# A nanobody against a Reichenbachiella viral A-type inclusion protein

Target sequence: MKMKNVAIVLIVLSACNTPKPEAVSVEFNDLKAEVITIHDEAMAEMGTIMRLKKELAAELDSTAIDSTAVVAIEDLEAAHEGMMVWMRGFSDAFTGEELLNGLPEQFDTEEAKAEAEQKLDALKAQEASVKKMNEMIKNSISQAKATLQGK

Starting nanobody, numbered sequentially along the chain: QVQLQESGGGLEQAGDSLRLSCAASGLTSSILAAGWFRQAPGKEREFVAYISFVSSFTYYTNSVKGRFTISRDNAKNTVYLQMNSLKPEDTAVYYCARSLEMFAADNPEEYDYWGQGTQVTVSS

This is the structural model for those sequences.
């Protein structure tokens, strides 16, 4: 959808005999942008997670442990760790070139095209996992805020 | 293989602005992210700001959010930290860092190259 204007360029060049980009590459590059956007939005919440954790810890009464506050802290910690784990797995799955520039529009060999299809499959799995991770972050924040508001 | 040099540090008054620069040289084509860290006297080094070279996403520690801006100039291979509304608490040695990992974020262990640091001093 928010392509690097490849679709617009293709429409403009429809009167020329220009080879179309490989479908696997178009799909990969579009999905990569979407996955990274979801991650970046979730990453923007890490400061909120750390602040809420500190606020919850400060409200604990050492003589009457509030189990709801303890669970909220644990869920915030799990969300933070889940983000860290996800980022390592994502970075390990793709090369720097694939991350910076995506997949090439054309492939020199059938082997390169087959590898691109495997990379697209890996990215689809990352889409599913980033959405699950983002939901876990949102839920941990919501629970922490509710707990702080006097529950 | 990659060498980083900070510049632009100095003595400022509270409320003033300052821009730090971090020029990179060497084999920089694999760099995916940059960050700024700082260390105040007697304190642990702490994260300040991050920028992704993949998405241009930026991320800040809470105490500087809204006052500091990280940016890059790819043509000059330089990353900046614009520091507005300076406070005495901002006094520290500032270090730039670059990462071969996209998502280095606030984790110093994920940064592969570090500058030597530049002193920023903010007086009241």
């Amino acid at each position: 959808m928010k392509m690097k204007n490849v679709a617009i360029v293709l429409i403009v060049l429809s009167a020329c005999n220009t080879p179309k980009p490989e479908a696997v590459s178009v799909e990969f590059n579009d999905l990569k942008a979407e996955v990274i956007t979801i991650h970046d939005e979730a990453m923007a919440e890490m400061g909120t997670i750390m602040r809420l954790k500190k606020e919850l810890a400060a409200e604990l009464d050492s003589t009457a442990i509030d189990s709801t506050a303890v669970v909220a802290i644990e869920d915030l910690e799990a969300a933070h760790e889940g983000m860290m784990v996800w980022m390592r797995g994502f970075s390990d799955a793709f090369t720097g070139e694939e991350l910076l520039n995506g997949l090439p529009e054309q492939f020199d060999t059938e082997e390169a095209k087959a590898e691109a299809e495997q990379k697209l499959d890996a990215l689809k799995a990352q889409e599913a996992s980033v959405k699950k991770m983002n939901e876990m972050i949102k839920n941990s924040i919501s629970q922490a805020k509710a707990t702080l508001q006097g529950k | 293989q990659v060498q980083l040099q900070e510049s632009g540090g100095g003595l400022e008054q509270a409320g003033d602005s300052l821009r730090l620069s971090c020029a990179a040289s060497g084999l920089t084509s694999s760099i995916l992210a940059a960050g700024w860290f700082r260390q105040a006297p007697g304190k642990e080094r702490e994260f300040v700001a991050y920028i992704s070279f993949v998405s241009s996403f930026t991320y800040y520690t809470n105490s500087v959010k809204g006052r500091f801006t990280i940016s890059r100039d790819n043509a000059k291979n330089t990353v900046y930290l614009q520091m507005n509304s300076l406070k005495p608490e901002d006094t520290a040695v500032y270090y730039c860092a670059r990462s071969l990992e996209m998502f280095a974020a606030d984790n110093p262990e994920e940064y592969d190259y570090w500058g030597q640091g530049t002193q920023v001093t903010v007086s009241s």

All structures and binding outcomes here come from computation, not experiment.

Trial 1. Val54Asn/Tyr59Met alters the nanobody's CDR2, where Val54 packs against target Leu99 and Leu100, and Tyr59 lies on target Met43 and Met46 and hydrogen-bonds to the Gly47 backbone. The variant ranks lower than the starting design. Both new residues only graze the target, the pose shifts, and binder Ser55 loses its hydrogen bond to target Asp40. A polar amide probably suits the leucines poorly, and methionine cannot supply tyrosine's hydroxyl.

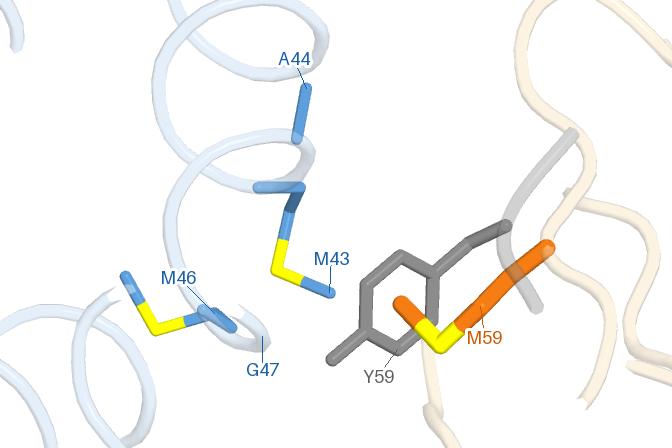
Tyr59Met beside target Met43, Ala44, Met46 and Gly47, with the old side chain gray, the new one orange and target residues blue. Each close-up shows one of several predicted models, with close polar atoms joined by dashes; only those that persist from model to model count as bonds in the text.

Trial 2. Ser29Leu/Met102Leu replaces a CDR1 serine that brushes target Leu100 and a CDR3 methionine resting on target Ile36 and Leu99. Predicted binding is essentially unchanged, so the starting design stays. Leu29 makes no lasting contact, while Leu102 takes over methionine's partners, suggesting that either greasy side chain serves.

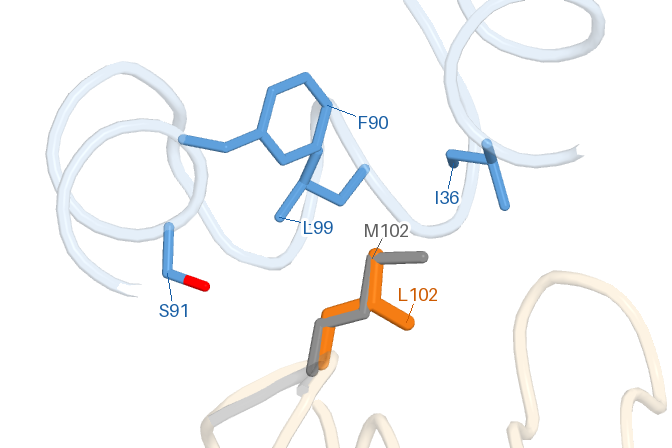
Met102Leu with target Ile36, Phe90, Ser91 and Leu99.

Trial 3. Ala105Ile/Pro108Ala falls in CDR3, where Ala105 touches target Met43 and Pro108 has no steady partner. Predicted affinity rises sharply, making this the running best. Ile105 reaches target Met46, Met84 and Met87, while Ala108 stays clear. Binder Ser56 and Glu101 gain hydrogen bonds to target Asp40 and Ser91, although Val54 and Phe57 shed some packing. Isoleucine plausibly fills a methionine-rich patch better than alanine, but an effect of Pro108Ala on loop shape cannot be excluded.

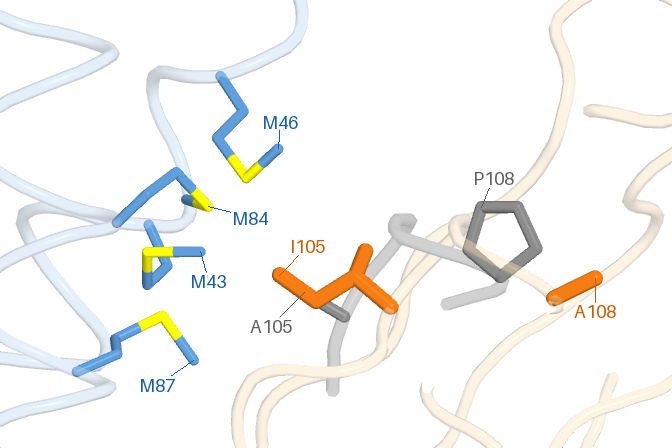
Ala105Ile/Pro108Ala with target Met43, Met46, Met84 and Met87.

Trial 4. Ser29Leu/Met102Leu returns on the new background, where Ser29 still skims target Leu100 but Met102 sits against target His39, Phe90 and Ser91. The pair is predicted to be neutral and is not kept. Leu102 only lightly touches target Ile36, Phe90 and Leu99, and Leu29 has no stable contact. A shifted pose trades the recently gained hydrogen bonds for CDR2 packing, perhaps an even exchange.

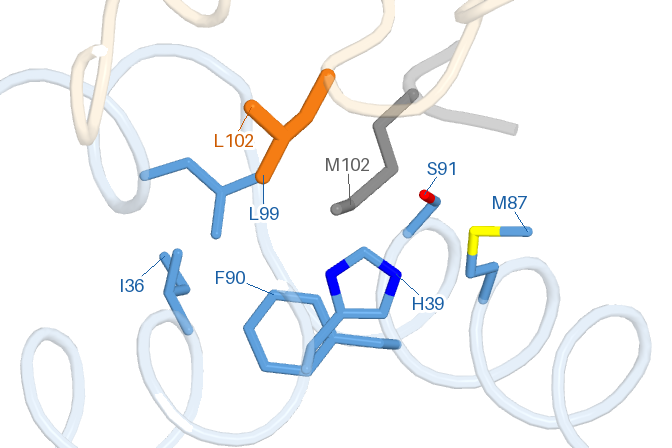
Met102Leu among target Ile36, His39, Met87, Phe90, Ser91 and Leu99.

Trial 5. Ser56Gly/Met102Leu changes the same methionine along with Ser56, whose backbone hydrogen-bonds to target Asp40. This design ranks higher and becomes the running best. Gly56 loses that contact, and the pose moves: Leu102 settles on target Ile36 and Leu99, while binder Val54, Phe57 and Tyr59 regain target Leu100, Asp40 and Met43, respectively. Binder Glu101 loses its bond to target Ser91 but escapes the like charge of Asp92. Glycine may let CDR2 seat better, though neither replacement is tested alone.

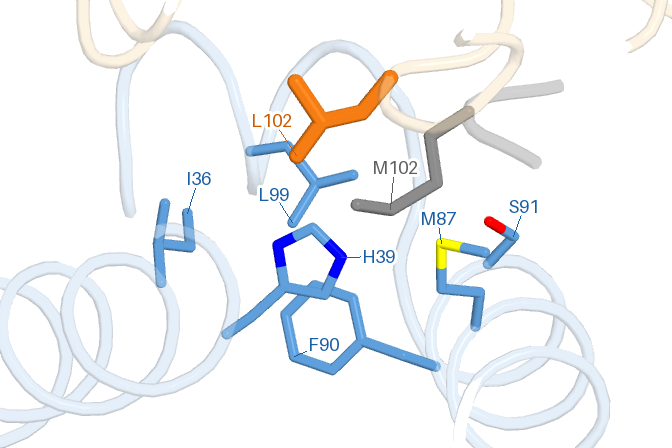
Met102Leu with target Ile36, His39, Met87, Phe90, Ser91 and Leu99.

Trial 6. Leu32Lys/Phe57Pro exchanges CDR1's Leu32, which covers target Gly96, Leu99 and Leu100, and Phe57, which lies across target Asp40 and Met43. The combination is predicted to be strongly deleterious. No reliable pose emerges, so the reasons are conjecture: lysine brings charge to a leucine patch, and proline removes an aromatic face while constraining the backbone.

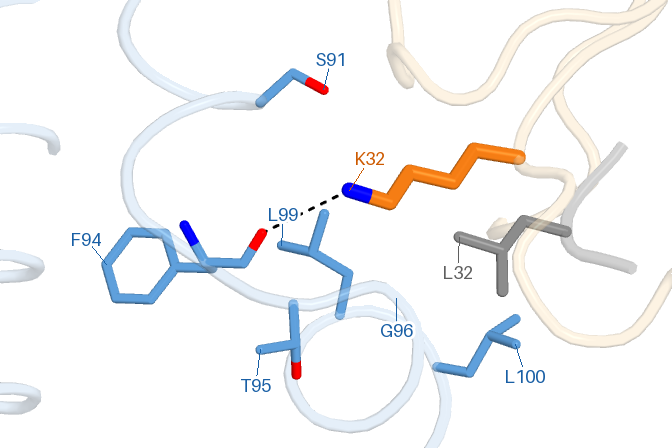
Leu32Lys near target Ser91, Phe94, Thr95, Gly96, Leu99 and Leu100.

Trial 7. Glu101Lys/Ala104Pro involves CDR3's Glu101, in slight contact with target Ser91, and Ala104, which has no steady contact. Predicted affinity holds about level, and the running best stands. Neither new residue engages the target, which may be why both a charge reversal and a proline are tolerated.

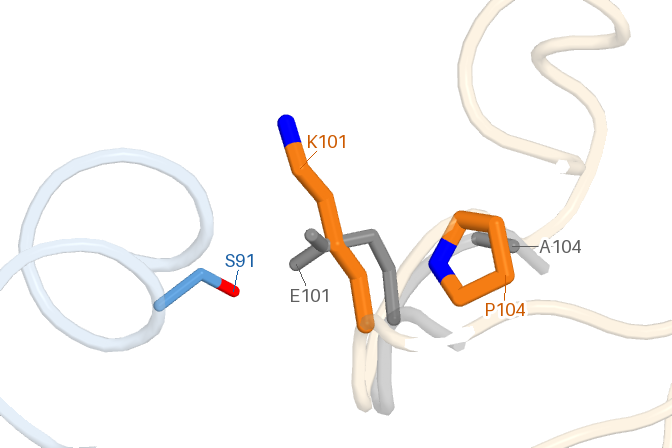
Glu101Lys/Ala104Pro with target Ser91.

Trial 8. In Ser55Lys/Ile105Ser, the outgoing serine hydrogen-bonds to target Asp40, and the isoleucine now packs on target Met43 and Met87. Predicted binding is greatly reduced. Lys55 leans on target Ile36 instead of pairing with the aspartate, and Ser105 hardly reaches Met43. Losing the hydrogen bond, the nonpolar bulk or both could account for this.

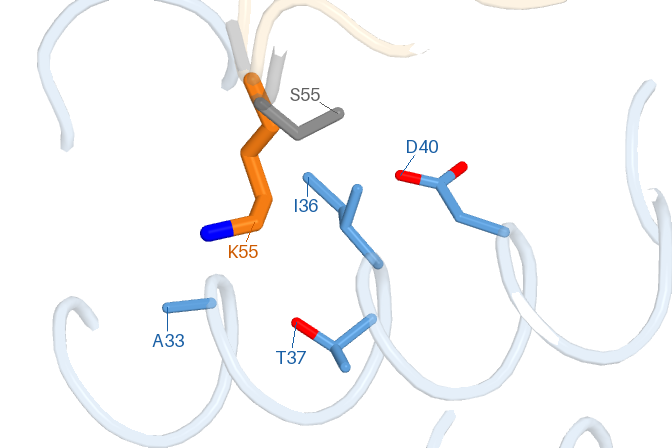
Ser55Lys with target Ala33, Ile36, Thr37 and Asp40.

Trial 9. Leu32His/Tyr59Val replaces the leucine over target Gly96, Leu99 and Leu100 and the tyrosine on target Met43. It ranks far below the running best. The complex cannot be modelled with confidence; histidine may be too polar for the leucine patch, or valine too short to substitute for a ring.

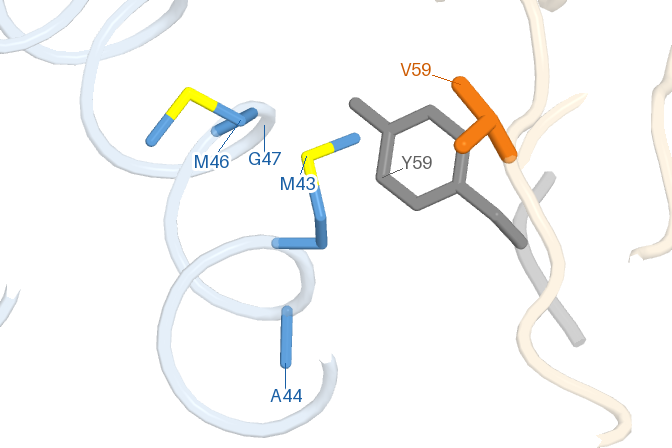
Tyr59Val near target Met43, Ala44, Met46 and Gly47.

Trial 10. Glu101Gln/Phe103Lys pairs a position at the edge of target Ser91 with CDR3's Phe103, nestled among target His39, Trp86, Met87 and Phe90. Predicted affinity falls steeply. Gln101 behaves much as glutamate did. Lys103 lies along target Met87, Arg88 and Ser91, hydrogen-bonds to Ser91 through a backbone contact and forms a salt bridge with Asp92. These gains apparently cannot make up for leaving the aromatic pocket.

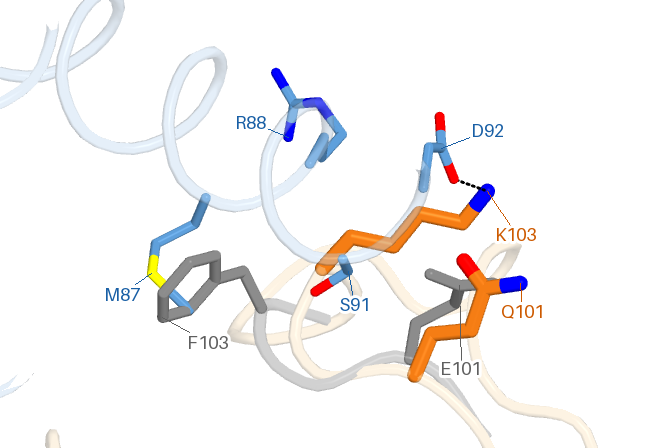
Phe103Lys/Glu101Gln with target Met87, Arg88, Ser91 and Asp92, the old binder overlaid on the new pose.

Trial 11. Val54Phe/Ser55Arg enlarges the valine on target Leu99 and Leu100 and the serine bonded to target Asp40. The pair is predicted to weaken binding severely. With no trustworthy pose to inspect, crowding by two bulky neighbors is only a plausible explanation.

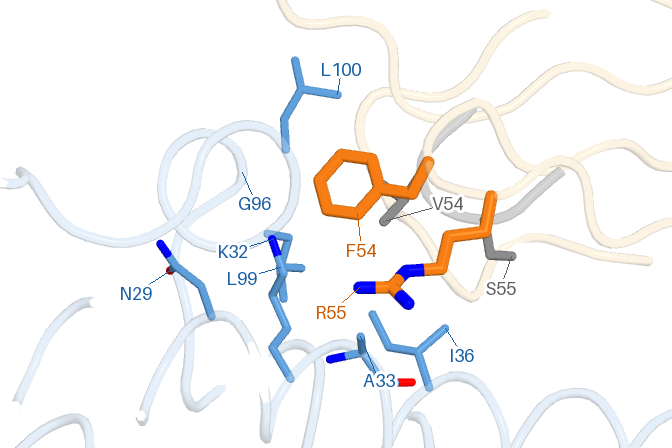
Val54Phe/Ser55Arg overlaid on the earlier design's pose, with target Asn29, Lys32, Ala33, Ile36, Gly96, Leu99 and Leu100.

Trial 12. Val54Ile/Leu102Tyr alters Val54, against target Leu99 and Leu100, and Leu102, against target Ile36 and Leu99. The result ranks much lower. Ile54 keeps both leucines and adds target Ile36; Tyr102 holds Ile36 and hydrogen-bonds to target Asp40, but leaves Leu99. The contacts do not explain so large a drop, though space here may be tight.

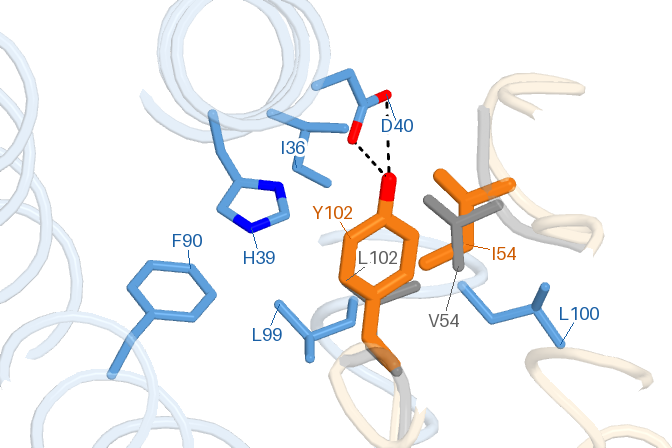
Val54Ile/Leu102Tyr with target Ile36, His39, Asp40, Phe90, Leu99 and Leu100.

Trial 13. Phe57Tyr/Ile105Met changes the ring on target Asp40 and Met43 and the isoleucine on target Met43 and Met87. Predicted binding is markedly reduced. Tyr57 retains only Asp40, Met105 retains only Met43, and binder Tyr59 also slips off Met43. Even conservative replacements seem able to loosen the fit around these methionines.

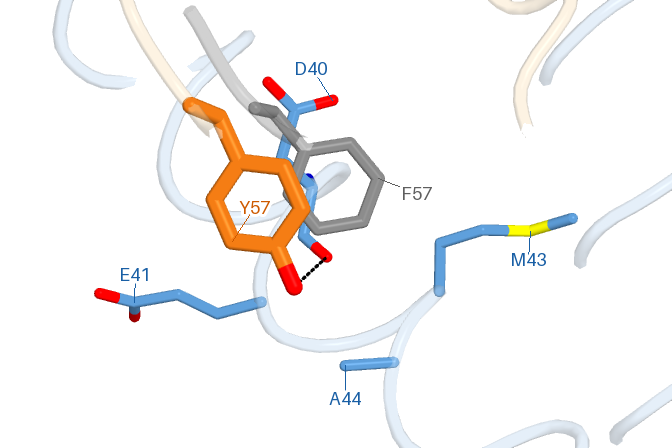
Phe57Tyr with target Asp40, Glu41, Met43 and Ala44.

Trial 14. Tyr59Asp/Phe103Lys replaces the tyrosine on target Met43 and the phenylalanine in the target's His39, Trp86, Met87 and Phe90 pocket. A large fall in affinity is predicted. In a shifted pose, Asp59 just grazes target Ala44, Lys103 keeps only Met87, and binder Phe57 leaves Met43. Charged groups are probably poor substitutes for rings on these largely nonpolar surfaces.

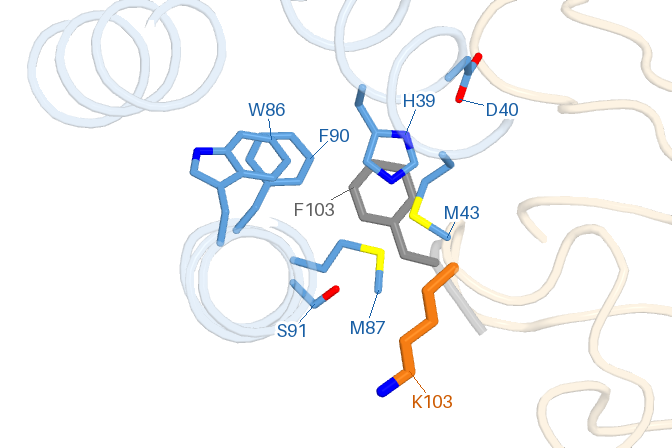
Phe103Lys with target His39, Asp40, Met43, Trp86, Met87, Phe90 and Ser91.

Trial 15. Tyr59Ile/Phe103Ser puts uncharged residues in place of the same rings, on target Met43 and in the aromatic pocket. This too is predicted to be highly deleterious. Ile59 preserves the Met43 contact, but Ser103 reaches only target Met87 and the pose shifts. An unfilled pocket, rather than charge alone, could explain all the losses involving position 103.

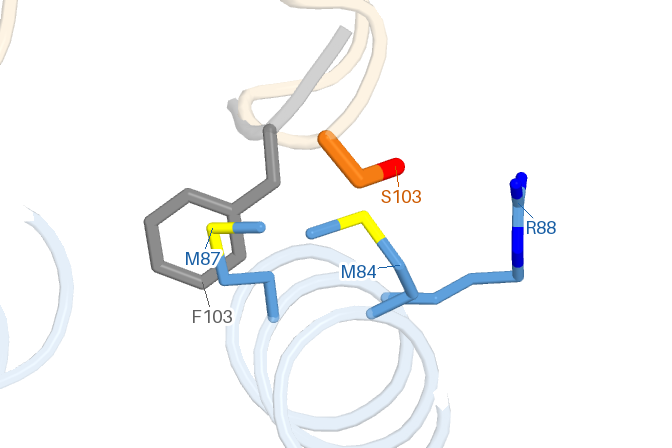
Phe103Ser with target Met84, Met87 and Arg88, the old binder overlaid on the new pose.

Trial 16. Phe57Tyr/Tyr59Arg changes both CDR2 rings that meet target Met43, with Phe57 also touching target Asp40. The variant ranks far lower. Its placement is uncertain, but the added hydroxyl and charge may make a poorer partner for the methionine.

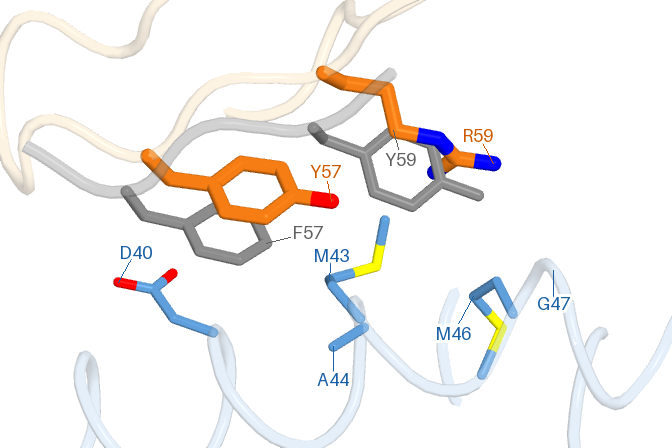
Phe57Tyr/Tyr59Arg with target Asp40, Met43, Ala44, Met46 and Gly47.

Trial 17. Phe57Arg/Tyr59Ile removes both aromatics from that same stretch of target Asp40 and Met43. Predicted affinity falls heavily, again without a dependable pose. Any attraction between arginine and the nearby acidic target residues presumably fails to offset the lost ring packing.

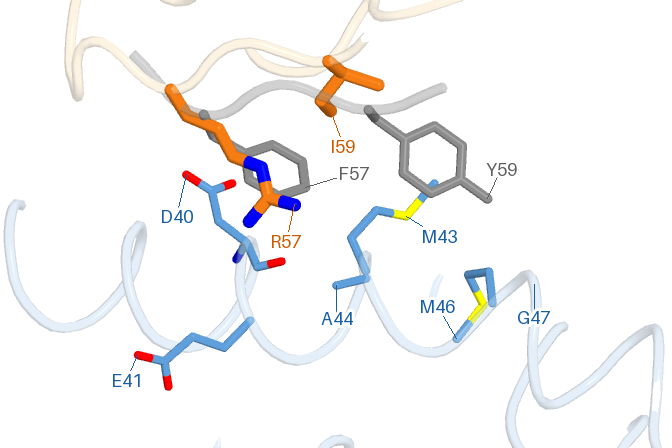
Phe57Arg/Tyr59Ile with target Asp40, Glu41, Met43, Ala44, Met46 and Gly47.

The best design overall comes from trial 5 and carries Ser56Gly/Met102Leu/Ala105Ile/Pro108Ala. It ranks far above the start and has a confidently modelled interface.

Final nanobody: QVQLQESGGGLEQAGDSLRLSCAASGLTSSILAAGWFRQAPGKEREFVAYISFVSGFTYYTNSVKGRFTISRDNAKNTVYLQMNSLKPEDTAVYYCARSLELFAIDNAEEYDYWGQGTQVTVSS

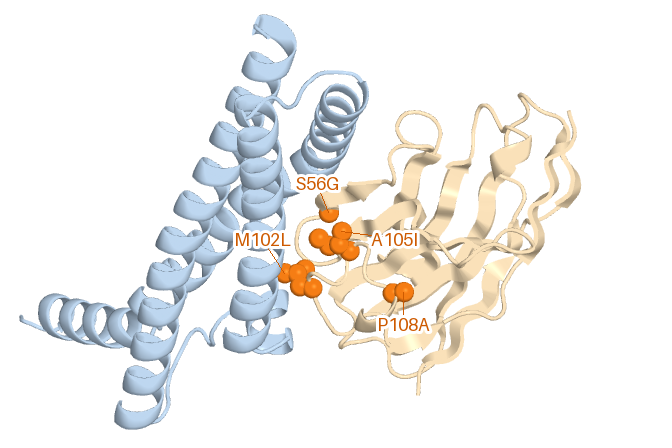
The whole final complex, with the target pale blue, the binder pale orange and side chains that differ from the start shown as orange spheres.

The predictions favor closely fitted, mostly nonpolar coverage of this target's helices. In CDR3, that means phenylalanine at 103 in the pocket of target His39, Trp86, Met87 and Phe90, isoleucine at 105 on target Met43 and Met87, and a moderately sized hydrophobic residue such as leucine at 102 on target Ile36 and Leu99. Binder Leu32 and Val54 cover target Leu99 and Leu100, the rings of Phe57 and Tyr59 lie on target Met43, and the small polar Ser55 hydrogen-bonds to target Asp40. Gly56 and Ala108 accompany the predicted gains without steady contacts, while binder positions 29, 101 and 104 appear tolerant.

The predictions disfavor charged or polar residues at the hydrophobic contacts, extra bulk at binder positions 54 and 55, and trading pocket packing for a salt bridge or hydrogen bond. Because every trial changes two residues together, these preferences are better supported as a pattern than at any single position.